The starting design is a 71-residue minibinder set against an exonuclease domain-containing protein from Desulfovibrio.

Starting design: MLSELEQVKRAFRRAIREKARYFSPEELANYRRIIEVSKFAEVLEYWLKEFLYEAERLKAGLKGISSFYSD

Target: MSVFCAIDYETCGPERYAACSIGLVRIENGRLGKSFVHLIRPPSRRVLFTDVHGLTWRDLCNQPTYPELWPVIADFVQGCDGFVAHNASFDRSVWRSCCETFGLPDPNLPFYCTLKGSRATLNLSSYRLNIVCSSLGIPLNHHEALSDALGCAAIFLELGRRGLDVERMRLNPPARKKCRCS

The binder's second helix and the loop after it lie along the target loop from Gly137 to Asn141, gathering around Pro139. Its third helix covers the target's Leu32, Leu146 and Leu150. Every structure here is computed, and every verdict on binding comes from a prediction about the interface, not a measurement. Each variant is built on the current lead, initially this design, and compared with it.

What does p.Ser66Gly + p.Ser70Ile do in the binder's C-terminal tail?

Prediction: The variant scores below the starting design. Neither serine has a steady hold on the target, yet the edited binder cannot be placed reliably. Glycine may loosen the tail, but the contacts do not explain the result.

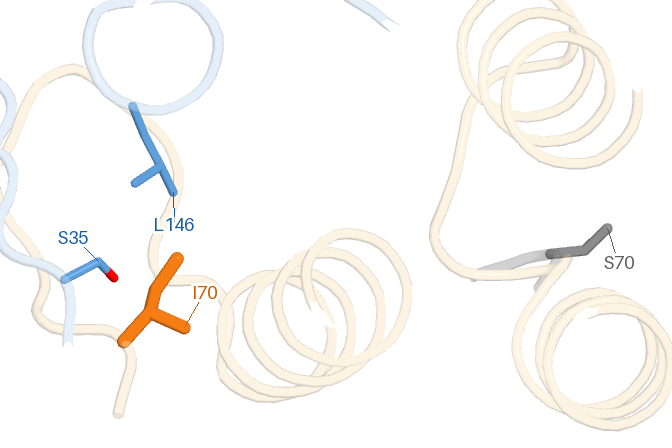
Close-up of p.Ser70Ile laid onto the earlier pose near target Ser35 and Leu146, with the old side chain gray, the new one orange and target residues blue. The close-ups each come from a single predicted structure, whose polar contacts are dashed; some don't hold up in repeat predictions, and the text doesn't count them.

How does p.Asn30His + p.Lys39Thr fare, in the second helix and the following loop?

Prediction: Binding is expected to weaken. In the lead, Asn30 hydrogen-bonds to target Asn141, while Lys39 rests on target Gly137 and bonds with it backbone to backbone. The variant has no dependable pose. A histidine ring or a branched threonine might disturb these closely set bonds.

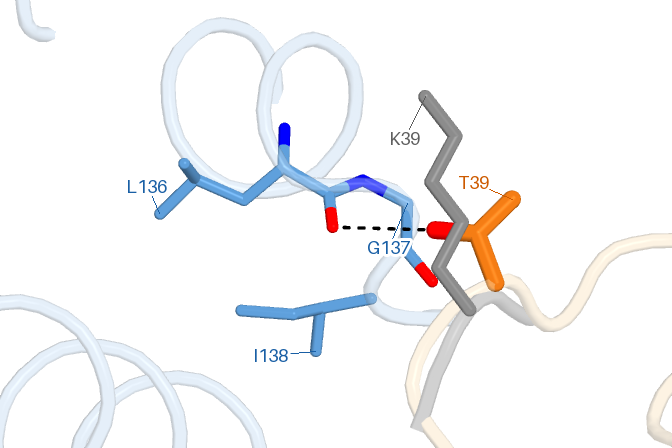
Close-up of p.Lys39Thr with target Leu136, Gly137 and Ile138.

What about p.Asn30Arg + p.Glu42Pro, in the second and third helices?

Prediction: Predicted affinity falls, and the binder's placement becomes uncertain. Arginine is much longer than the asparagine that meets target Asn141. Glu42 lies against target Arg31 and Leu32 and hydrogen-bonds to the Leu32 backbone, a role proline's ring is ill equipped to fill.

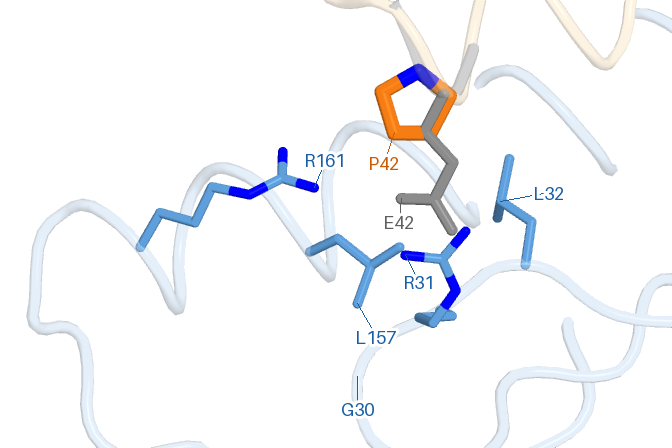
Close-up of p.Glu42Pro laid onto the earlier pose, with target Arg31, Leu32 and Arg161.

Suppose the third helix takes p.Glu42Val + p.Glu50Asp?

Prediction: The pair is predicted to be harmful, and no trustworthy pose emerges. Valine's side chain cannot make Glu42's hydrogen bond to the target backbone. Aspartate keeps Glu50's charge but shortens the carbon chain that lies on target Leu146. Either could matter.

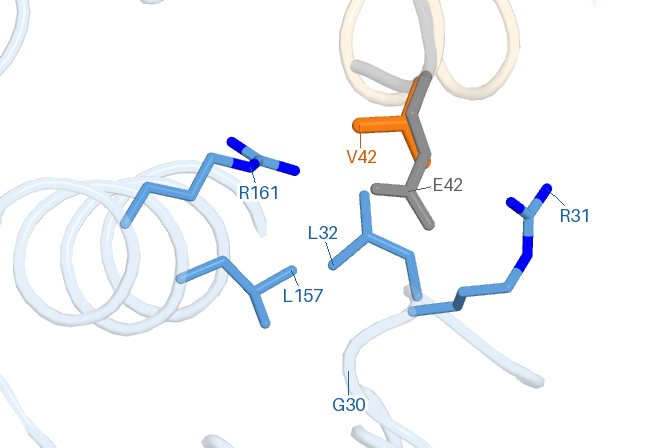
Close-up of p.Glu42Val laid onto the earlier pose, with target Arg31, Leu32 and Arg161.

What follows from p.Tyr46Val + p.Ser70Ile, in the third helix and the tail?

Prediction: The variant scores far above the starting design and becomes the current lead. Tyr46 covers target Leu32, Ser35 and Leu150 and hydrogen-bonds to the Gly33 backbone; Val46 keeps only the leucines. Ile70 now bonds backbone to backbone with Ser35, and the tail settles in, with Ile65 on target Leu39, Ser67 on target His38 and Phe68 on target Val37.

Perhaps removing the tyrosine ring clears room for the tail, while isoleucine favors a strand shape. Ile70 brought no gain alongside Gly66, and Val46 is not tried alone, so the credit stays with the pair.

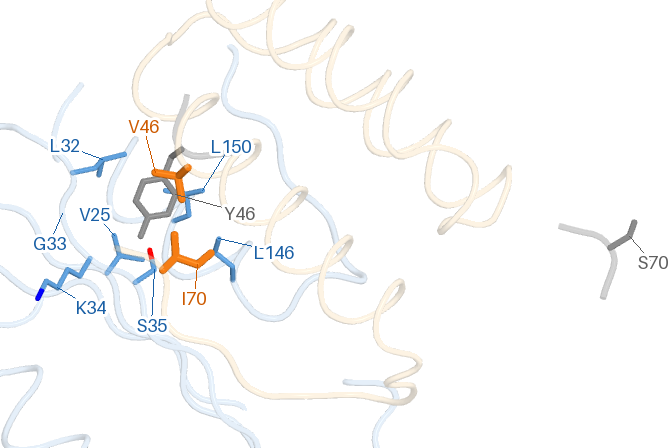
Close-up of p.Tyr46Val + p.Ser70Ile with target Leu32, Gly33, Ser35 and Leu150.

With Val46 and Ile70 carried forward, how does p.Arg33Leu + p.Asp71Glu compare?

Prediction: A much weaker binder is expected, with no reliable placement. Arg33, in the second helix, hydrogen-bonds to the backbone of target Leu140, which a leucine side chain cannot do. The terminal Asp71 only grazes target Lys34, so the arginine is the likelier loss.

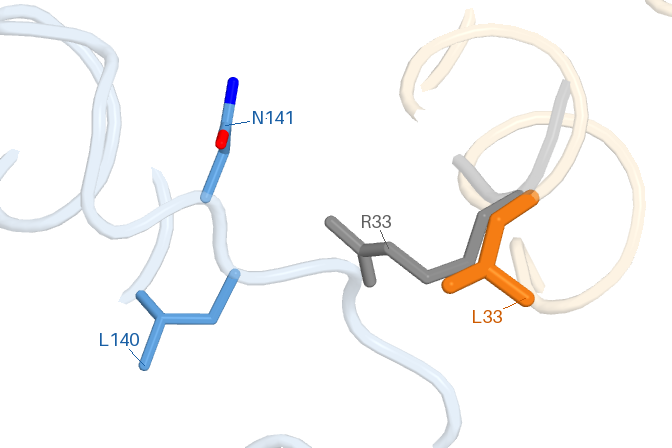
Close-up of p.Arg33Leu laid onto the earlier pose, with target Leu140 and Asn141.

And p.Arg33Asn + p.Trp47Val, in the second and third helices?

Prediction: Predicted affinity falls steeply. The binder adopts a different pose, with Asn33 bonding to the backbone of target Val37 instead of Leu140. Trp47 spans target Asn141, Ser147 and Leu150, whereas Val47 just brushes Ser35, Leu146 and Leu150. Both replacements are probably too short to hold the original arrangement.

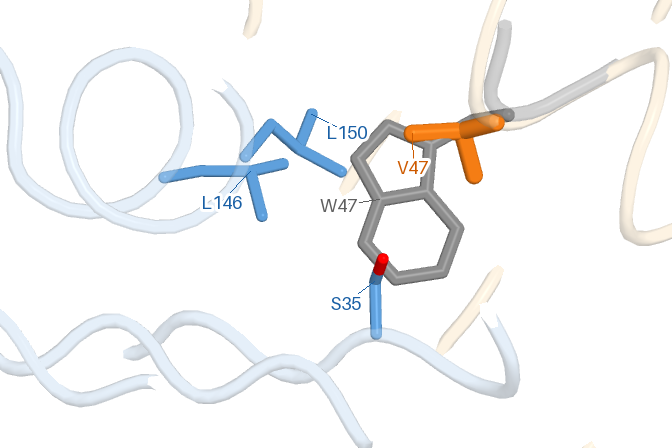
Close-up of p.Trp47Val, the old binder laid onto the new pose, with target Ser35, Leu146 and Leu150.

What happens with p.Ile34Leu + p.Ser38Asn, in and just after the second helix?

Prediction: This scores far below the lead. Ile34 and Ser38 both press against target Pro139, and the variant has no convincing pose. Leucine moves the branch point and asparagine adds bulk, so the fit around the proline may depend on exact shape.

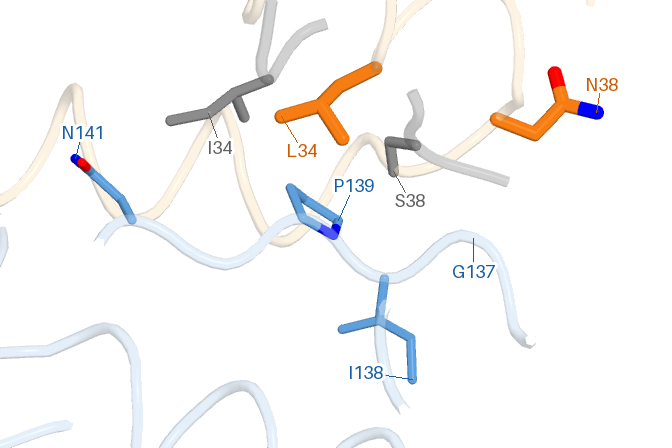
Close-up of p.Ile34Leu + p.Ser38Asn laid onto the earlier pose, with target Gly137, Pro139 and Asn141.

Where does p.Phe40Tyr + p.Val43Ala leave the connecting loop and third helix?

Prediction: The edits are predicted to diminish binding greatly, leaving the pose unresolved. Phe40 sits against target Ile138 and Glu158, and Val43 bridges target Pro139 and Leu150. The added hydroxyl may not fit, or alanine may leave a gap in the nonpolar packing.

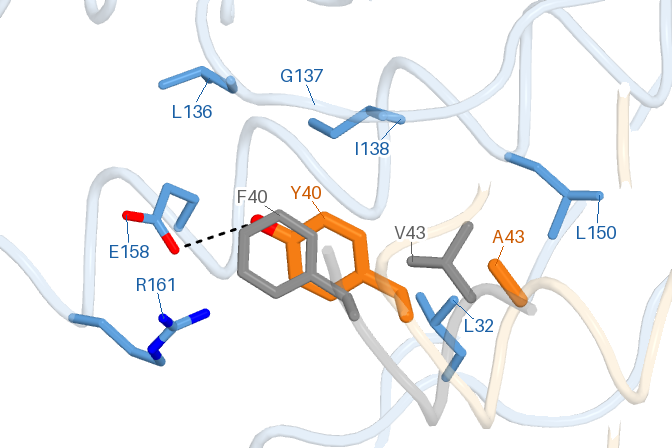
Close-up of p.Phe40Tyr + p.Val43Ala with target Ile138, Leu150 and Glu158.

What should we expect of p.Arg33Tyr + p.Ile70Arg?

Prediction: The modelled effect is very harmful. Tyr33 gives up the arginine's bond to target Leu140 and finds no lasting substitute. Arg70 still pairs with target Ser35, since that bond uses backbone atoms, but Phe68 loses its backbone bond to target Val37. Both the helix and the strand appear less secure.

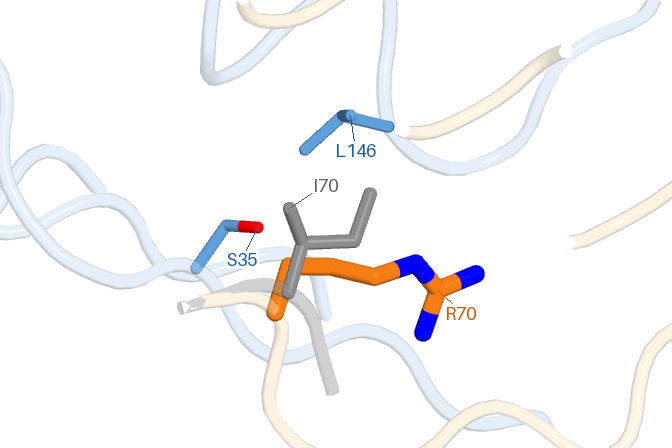
Close-up of p.Ile70Arg with target Ser35 and Leu146.

How about p.Val46Ala + p.Ile65Tyr, in the third helix and the tail?

Prediction: The variant is expected to be a far weaker binder. Ala46 keeps target Leu150 but loses Leu32, and Tyr65 leaves the spot Ile65 occupies against target Leu39 and Asp59. Ser66 picks up target Leu39 and a hydrogen bond to Gln63. However, binder Val43 comes off Leu150, Ser67 comes off His38, and Phe68 loses its backbone bond to target Val37. Alanine may be too small, and tyrosine too bulky.

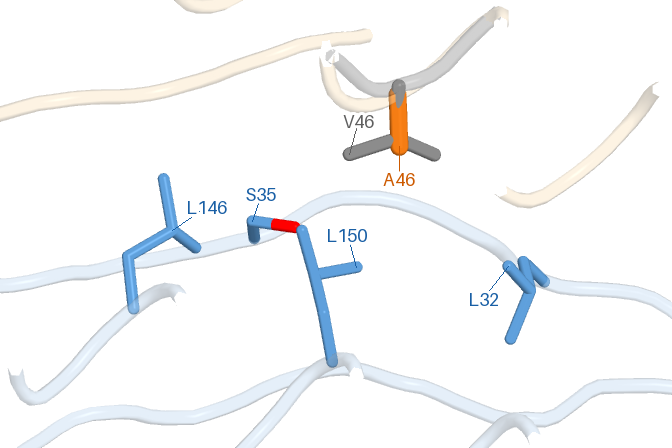
Close-up of p.Val46Ala with target Leu32 and Leu150.

What comes of p.Arg10Leu + p.Glu50Ile, in the first and third helices?

Prediction: Predicted affinity rises, and this variant becomes the current lead. Position 10 makes no lasting target contact before or after. Ile50 lies on target Leu146 just as Glu50 does, but a hydrocarbon side chain plausibly suits a leucine better than an acidic one. Leu10 could act through the binder's own fold, so neither edit earns the credit alone.

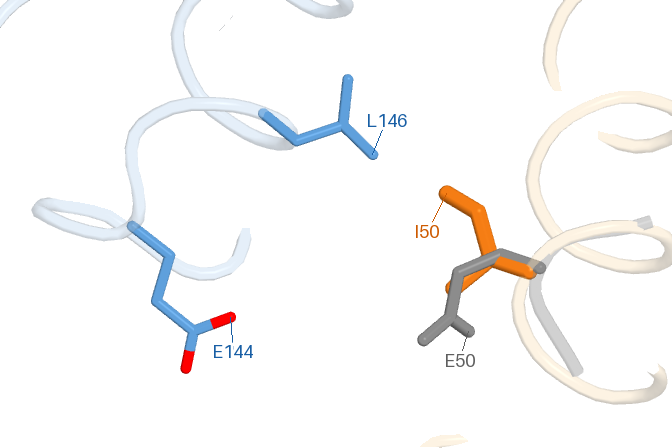
Close-up of p.Glu50Ile with target Glu144 and Leu146.

With Leu10 and Ile50 also in place, what does p.Phe68Tyr + p.Tyr69Ile do to the binder's strand?

Prediction: The pair is predicted to be harmless, scoring about level with the lead, which stays. Tyr68 preserves the backbone bond to target Val37 and the packing on Val37 and Leu146. Ile69 keeps target Phe36 but drops Tyr69's hydrogen bond to Lys34 and its packing on Lys34 and Phe76. The backbone pairing may matter more here than those side-chain contacts.

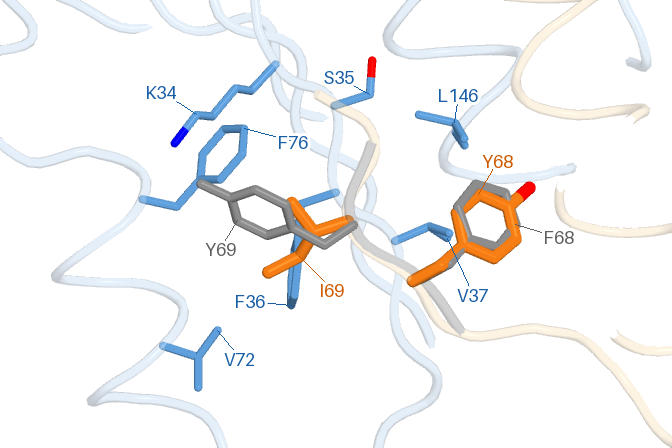
Close-up of p.Phe68Tyr + p.Tyr69Ile with target Lys34, Phe36, Val37, Phe76 and Leu146.

How does the second helix, with its following loop, respond to p.Ile34Phe + p.Lys39Pro?

Prediction: The variant scores below the lead. Phe34 reaches target Leu140 as well as Pro139. Pro39 still touches target Gly137 but loses the backbone bond, consistent with proline having no amide hydrogen. Ser38 gains a bond to the Gly137 backbone and Trp47 meets Pro139, yet binder Val37 leaves Pro139 and Arg33 loses its bonds to target Leu140 and Asn141. The new contacts apparently do not repay the losses.

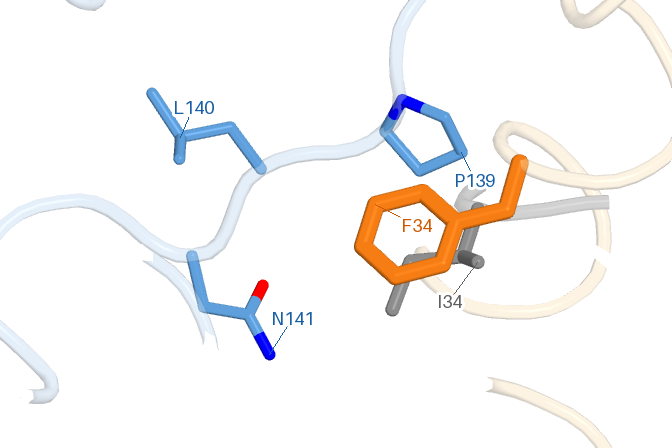
Close-up of p.Ile34Phe with target Pro139, Leu140 and Asn141.

What is the effect of p.Ser38Ile + p.Glu42Trp, in the connecting loop and third helix?

Prediction: Computed binding diminishes sharply, and no credible pose is found. Isoleucine may crowd target Pro139 where the small Ser38 fits. In this lead, Glu42 forms a salt bridge with target Arg31 besides its bond to the Leu32 backbone, and tryptophan has no negative charge to offer.

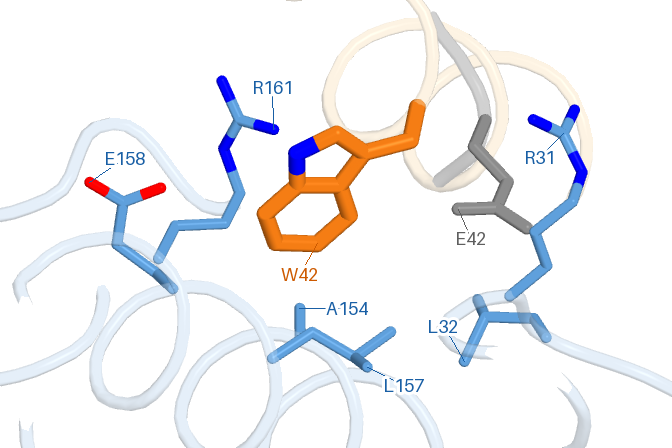
Close-up of p.Glu42Trp with target Arg31, Leu32 and Arg161.

And what of p.Ile34Thr + p.Trp47Ser, in the second and third helices?

Prediction: This lands far below the lead, and the binder shifts. Thr34 only skims target Gly137 and Pro139, while Ser47 touches Pro139 in place of Asn141, Ser147 and Leu150. Binder Glu4 gains a salt bridge with target Arg31, Tyr31 meets Pro139, and Phe40 meets Arg161. But Asn30 and Arg33 lose their bonds to target Asn141, and Arg33 also releases Leu140. Less nonpolar bulk probably lets the helices slide.

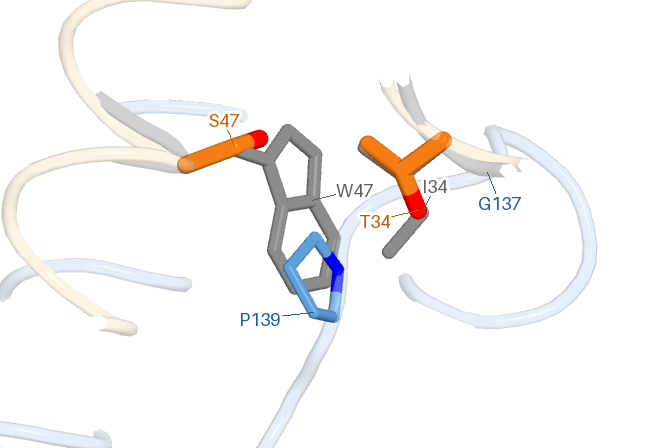
Close-up of p.Ile34Thr + p.Trp47Ser, the old binder laid onto the new pose, with target Gly137 and Pro139.

The best design overall carries p.Arg10Leu + p.Tyr46Val + p.Glu50Ile + p.Ser70Ile. It scores far above the start, and its interface is predicted with confidence.

Final design: MLSELEQVKLAFRRAIREKARYFSPEELANYRRIIEVSKFAEVLEVWLKIFLYEAERLKAGLKGISSFYID

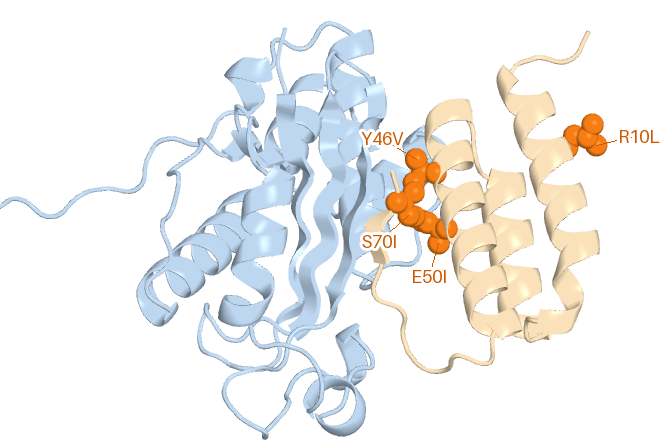
The whole final complex, with the target pale blue, the binder pale orange and the side chains that differ from the start as orange spheres.

So what does this target want? Along its Gly137 to Asn141 loop, the predictions favor hydrogen bonds from binder Asn30, the long Arg33 and the backbone of Lys39. They favor close packing around Pro139 by Ile34, Val37, a small Ser38 and Val43, with Phe40 against target Ile138.

On the third helix, they favor an acidic Glu42 facing target Arg31, a large aromatic Trp47, and medium, branched nonpolar side chains at 46 and 50 on target Leu150 and Leu146. The largest predicted gain comes as the tail pairs with the target's strand at Ser35 and Val37, through the backbones of binder Ile70 and Phe68, with Ile65 tucked against target Leu39. Positions 68 and 69 tolerate some change.

Because the edits come in pairs, the warnings for single positions are inferences. The predictions argue against replacing Arg33 or Glu42, shrinking Trp47, reshaping the side chains around target Pro139, putting proline at 39, and making changes that loosen the tail's backbone pairing.